# Fitting a nanobody to an aromatic patch on a TfoX/Sxy protein

This site asks a binder to cover a cluster of aromatic rings while accommodating the charged residues around it. The target, a TfoX/Sxy family protein from Pseudomonadota, presents Phe24, Phe25, Phe39, Phe65, Tyr67 and Tyr79, bordered by Arg23, Lys42 and Arg48. All structures and binding outcomes here are computed, not measured.

Target sequence: MANSLAGEVAYTLRGLGDVEVRRFFAGSSLRLGGVQFAFVMKGVLYLRVNDLTRGKFEDAGCKPFSYAGGDRKMTVASYYEAPADVMEDPSMLRRWVRDAHRAAIQAKSAGRRGWQRRAKRT

Starting nanobody, numbered sequentially along the chain: QVQLQESGGGLVQPGGSLRLSCSASGSISSVLEMGWYRQALGKQRELVANIDIFGTTEYIDSVKGRFTISRDNAKNMVYLQMNSLKPEDTAVYFCNAFIVLDLDDFDVQLYWGQGTQVTVSS

Folding the sequences together gives this model.
Amino acid sequence: MANSLAGEVAYTLRGLGDVEVRRFFAGSSLRLGGVQFAFVMKGVLYLRVNDLTRGKFEDAGCKPFSYAGGDRKMTVASYYEAPADVMEDPSMLRRWVRDAHRAAIQAKSAGRRGWQRRAKRT
Amino acid sequence: QVQLQESGGGLVQPGGSLRLSCSASGSISSVLEMGWYRQALGKQRELVANIDIFGTTEYIDSVKGRFTISRDNAKNMVYLQMNSLKPEDTAVYFCNAFIVLDLDDFDVQLYWGQGTQVTVSS
């Protein structure tokens, strides 16, 4: 029996490559080739989107991840809930994950970045 | 750039109390999860206490009932109230935080402080 949604999803996605699950604040990050394409938070899988793919999530009634950042709501427009029918169909999930991974790669290559590393390794 | 700074360490007798503070400063969109870890001489760094954006806390068993983690989201601060201190609590205490650098891409990075020494000795 799988211990977490992230582990179950990573197992379903094993044909796409070595899917890494890492701790990601209150949840889990899913990475492929060192690139985060999804995360799981409170039992919900969120997939990376871009302007080309966001519409299909919205058409499915899916919402972006949001949280309280002090006294205002923070909305993460780059990650949306995966639709329930996608979660129930492994071949659909793999296709949507490929789109998410592509979106994540394209965001990295667009070149908007701060310096990523500040802490020294132990 | 983002920095975490601990304070409140020191020398205390067994049964005493200390309050550790950690502030996050720099170009920050928000602070998600914050935590305290400790490293005793010759040992690996271990989790002490953690608090997420949902208010969920986690403690290692040896400190439950004695230590309390809390946060002040408006000030990007996390605190560790340490009561009934024992010699085995002697360690360097590090804070860490998952920090959103860029909300648009949900660029979240993990940062560590430099550590503060806590020594419990008669």

At the outset, the binder's CDR1 and CDR2 lie against target Phe25, Ala26 and Tyr67, while CDR3 sets Phe106 among the rings. Binder Glu33 and Asp105 form salt bridges with target Arg23 and Arg48, respectively. Each round modifies the baseline, the best design so far.

## Round 1: F98H and F106L

Predicted affinity falls sharply with F98H and F106L. In CDR3, Phe98 rests on target Phe25, and Phe106 touches target Phe24, Phe25, Phe39, Phe65, Val76 and Tyr79. With a more polar ring at 98 and no ring at 106, the model finds no reliable binding mode. Either substitution could be responsible.

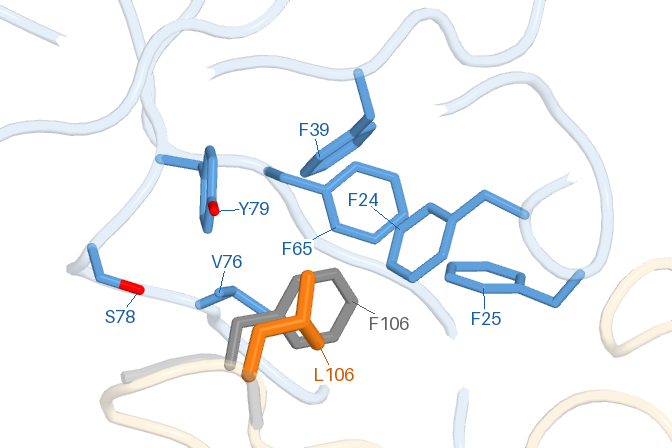
F106L near target Phe24, Phe39 and Tyr79, with the old side chain gray, the new one orange and target residues blue. Each close-up shows one of several predicted models, with close polar atoms joined by dashes; a bond that most other predictions lack is treated as absent in the text.

## Round 2: L32W and I53L

Together, L32W and I53L are predicted to impair binding. In CDR1, Trp32 keeps leucine's contacts with target Phe25 and Tyr67, reaches Phe24 and hydrogen-bonds to Tyr67. In CDR2, Leu53 touches that tyrosine as isoleucine does. However, the binder shifts and its Phe106 loses target Phe25 and Phe65, which may outweigh the gains.

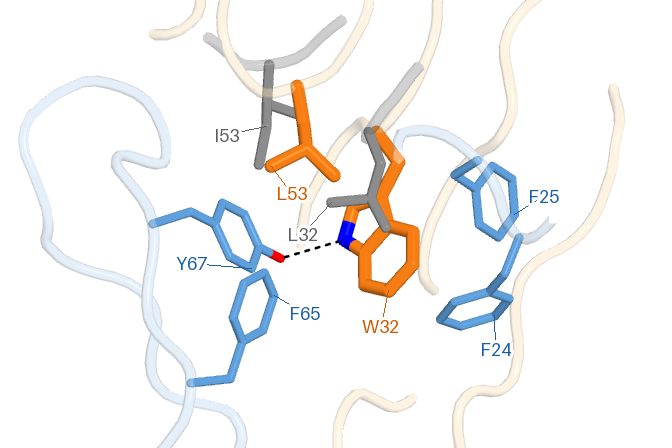
L32W and I53L with target Phe24, Phe25, Phe65 and Tyr67.

## Round 3: S30P and F98W

The pair S30P and F98W is predicted to improve binding. Proline in CDR1 gives up serine's hydrogen bond to target Tyr67 and only grazes it. Trp98 extends from target Phe25 to Arg23 and Phe24, and binder Ile53 now meets Phe25. The broader indole plausibly drives the gain, though this round cannot separate the two. Both enter the baseline.

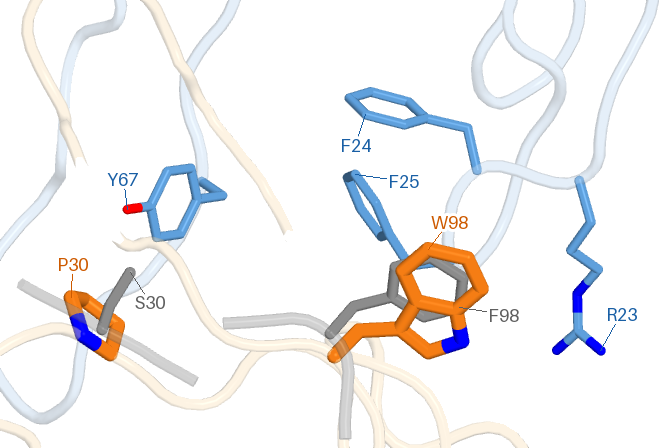
F98W and S30P with target Arg23, Phe24, Phe25 and Tyr67.

## Round 4: W98M

W98M makes the nanobody far less likely to bind, by the model. Tryptophan spans target Arg23, Phe24 and Phe25, whereas methionine yields no dependable complex. A flexible hydrophobic chain seems a poor replacement for a flat ring.

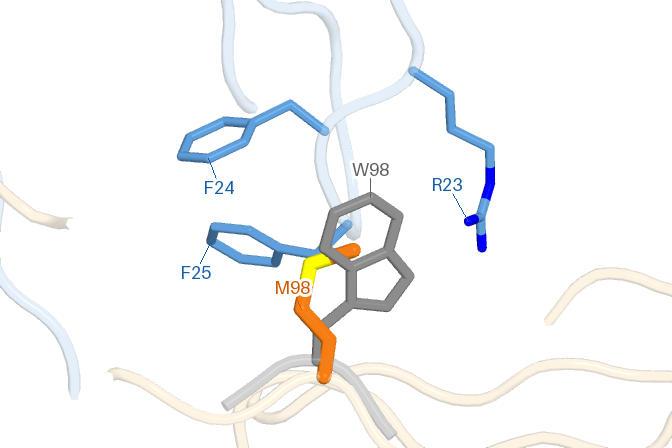
W98M beside target Arg23, Phe24 and Phe25.

## Round 5: I53T and F106Y

Combining I53T with F106Y is predicted to be very harmful. Each adds a hydroxyl at a nonpolar contact: binder Ile53 lies on target Phe25, and Phe106 sits in the aromatic cluster. The variant cannot be placed with confidence, and the cause could lie at either position.

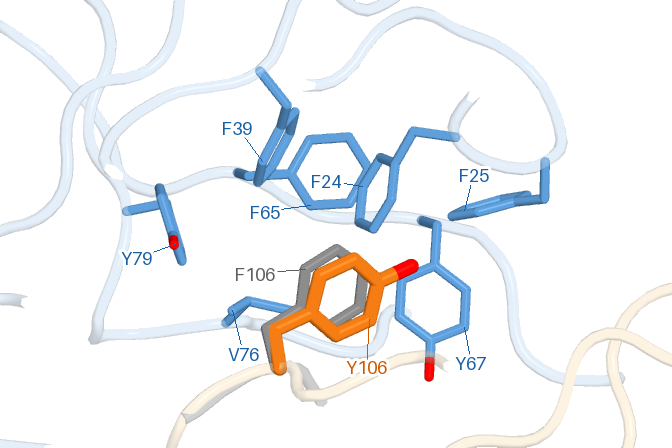
F106Y among target Phe24, Phe25, Phe39, Phe65 and Tyr79.

## Round 6: P30L and F106Y

With P30L and F106Y, predicted affinity drops steeply. The binder adopts a different pose, in which Leu30 lies against target Phe65 and Tyr67, more contact than proline makes. Tyr106 leaves the cluster for target Arg31, probably too great a loss for the leucine to offset.

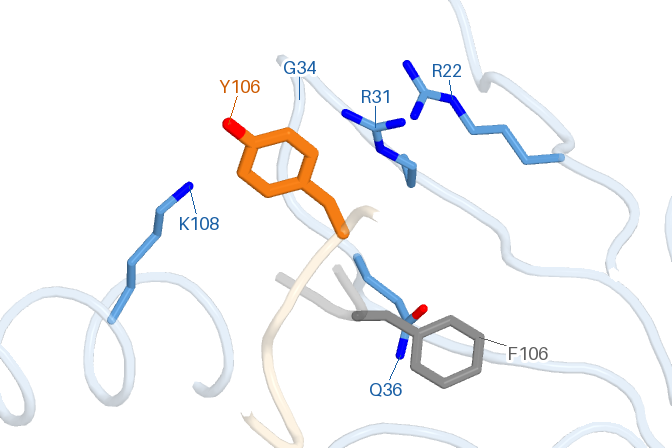
F106Y with target Arg22, Arg31 and Gln36, the old binder laid onto the new pose.

## Round 7: L32F

L32F alone is predicted to impair binding severely. Phenylalanine touches target Phe25 and Tyr67, just as leucine does. Binder Val108 gains target Phe25, but binder Ile53 loses it and Trp98 loses target Phe24. The ring may disturb its neighbours, although these modest changes do not fully explain so large a drop.

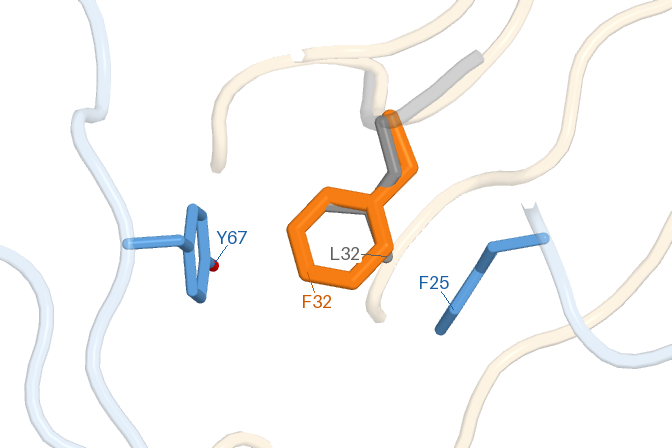
L32F next to target Phe25 and Tyr67.

## Round 8: P30L and D105I

Predicted affinity falls with P30L and D105I. Leu30 packs against target Tyr67. In CDR3, Ile105 trades the salt bridge to target Arg48 for a backbone hydrogen bond and touches target Lys108. The pose shifts, moving binder Leu32 off target Phe25 and Tyr67 toward Met41. The missing charge pair is a plausible cause, but is not tested alone.

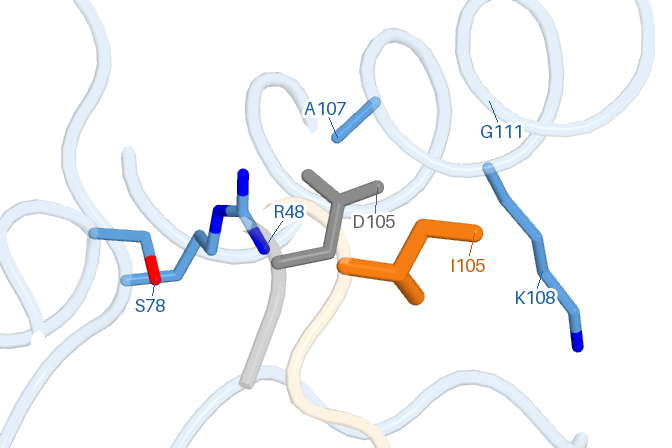
D105I with target Arg48, Ser78 and Lys108.

## Round 9: F106Y

By itself, F106Y is predicted to be highly damaging. Phenylalanine's extensive packing in the target's cluster gives way to no credible pose. The only difference is a hydroxyl, which the pocket probably lacks the room or polar partner to accept. This substitution could suffice to explain rounds 5 and 6.

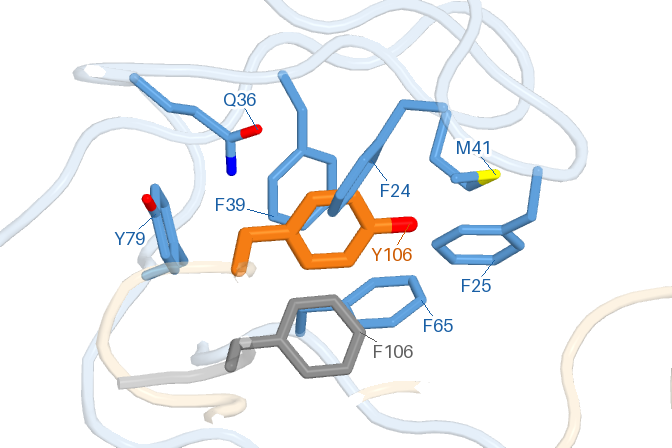
F106Y near target Phe24, Phe39 and Tyr79, the variant laid onto the baseline pose.

## Round 10: T56E and F106P

A variant with T56E and F106P is much less likely to bind, by the model, and has no settled placement. Thr56 in CDR2 makes no consistent target contact, so suspicion falls on position 106, where proline removes the aromatic ring and constrains the loop.

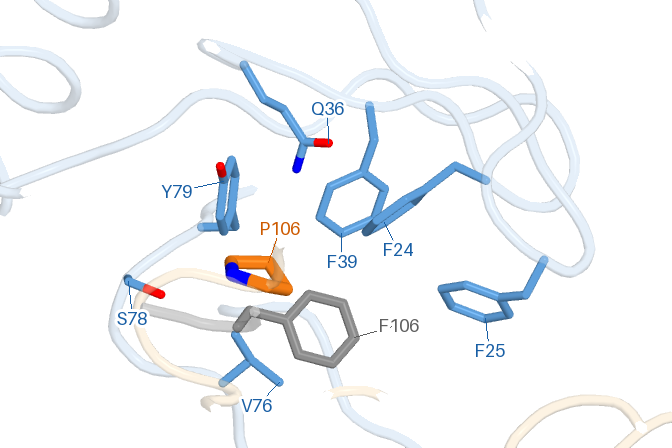
F106P near target Phe24, Phe39 and Val76, the variant laid onto the baseline pose.

## Round 11: I53T and F106D

I53T with F106D lowers predicted affinity greatly, leaving no trustworthy complex. Threonine makes the contact with target Phe25 more polar, while aspartate replaces the ring in the cluster with a charge. Burying that carboxylate would likely be costly, though threonine's share is unknown.

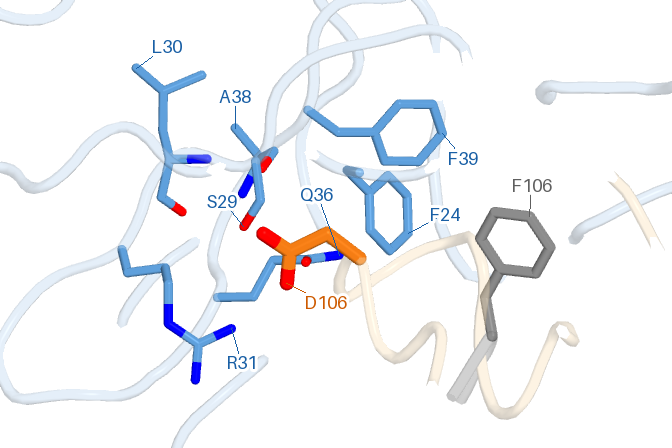
F106D near target Phe24, Arg31 and Phe39, the variant laid onto the baseline pose.

## Round 12: W98Y

W98Y is predicted to impair binding. Tyrosine keeps target Phe25 but loses Arg23 and Phe24. It fares better than methionine, suggesting that a ring helps here and that tryptophan's breadth helps further.

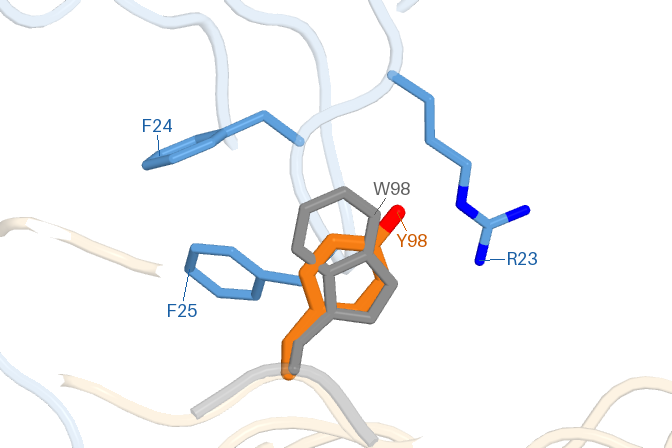
W98Y beside target Arg23, Phe24 and Phe25.

## Round 13: F54E and D104P

Jointly, F54E and D104P are predicted to be harmless, but bring no gain and are not kept. In CDR2, Phe54 leans on target Met41 and Lys42, whereas glutamate only brushes Lys42 and Ala68. Binder Ile53 also loses target Phe25. In CDR3, Pro104 preserves the backbone hydrogen bond to target Ser78. Both positions appear tolerant, unless opposing effects cancel.

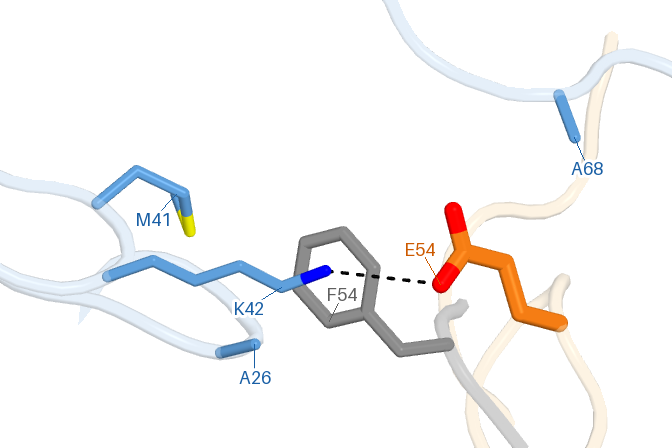
F54E with target Ala26, Met41, Lys42 and Ala68.

## Round 14: I53V

Predicted affinity rises with I53V. Valine retains target Phe25 and adds Tyr67, while binder Phe54 regains target Ala26. Removing one carbon may let CDR2 settle closer while staying nonpolar. Val53 joins the baseline.

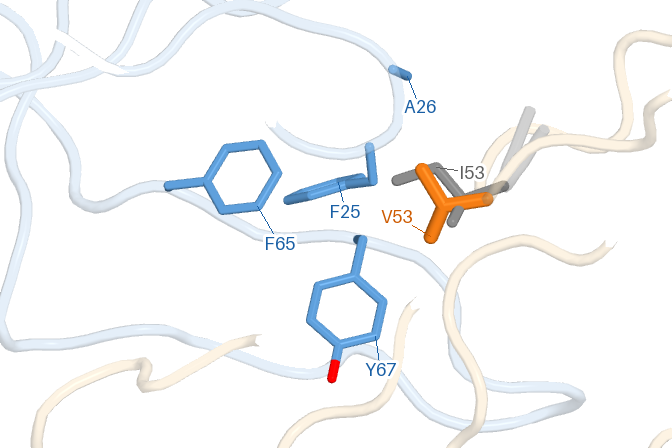
I53V with target Phe25, Ala26, Phe65 and Tyr67.

## Round 15: P30S and D104A

P30S with D104A is predicted to be helpful. Restoring serine recovers the hydrogen bond to target Tyr67, which proline hardly touches. Ala104 keeps the backbone bond to target Ser78, which needs no carboxylate. The serine offers the more visible explanation, but neither effect is isolated. Both are carried forward.

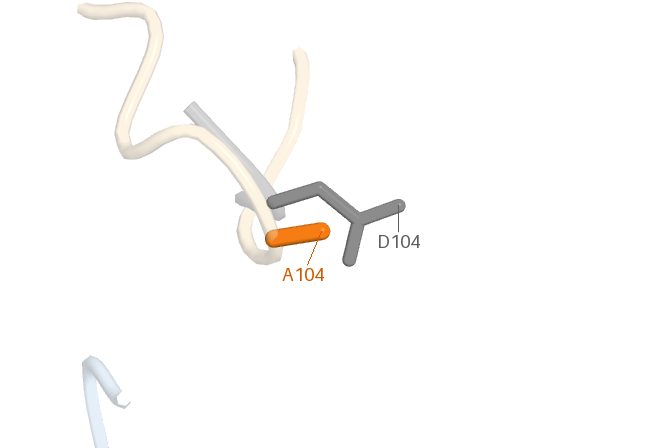
D104A, with no target residue close enough to be drawn.

## The resulting design

The round 15 design is the best overall. It differs from the start by I53V, F98W and D104A, has a confidently modelled interface and is predicted to bind far better.

Final sequence: QVQLQESGGGLVQPGGSLRLSCSASGSISSVLEMGWYRQALGKQRELVANIDVFGTTEYIDSVKGRFTISRDNAKNMVYLQMNSLKPEDTAVYFCNAWIVLDLADFDVQLYWGQGTQVTVSS

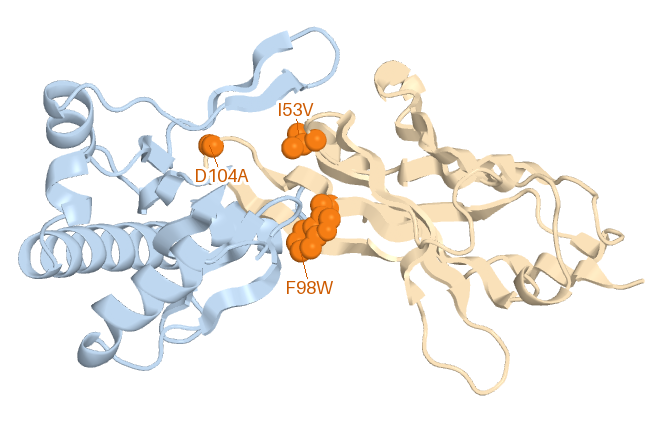
The final complex, with the target pale blue, the binder pale orange and side chains that differ from the start as orange spheres.

## What this target wants from a binder

The predictions favor phenylalanine at binder position 106, filling the target's aromatic cluster, and tryptophan at 98, spanning target Arg23, Phe24 and Phe25. Around target Phe25 and Tyr67, they favor aliphatic side chains, leucine at binder position 32 and valine at 53, with binder Ser30 hydrogen-bonding to the tyrosine.

The best design also retains the salt bridges from binder Glu33 and Asp105 to target Arg23 and Arg48, though neither is tested alone. Binder positions 54 and 104 appear more flexible, the latter contributing through its backbone. The predictions argue against replacing Phe106, even with tyrosine, against smaller side chains at 98 and against aromatic rings at 32.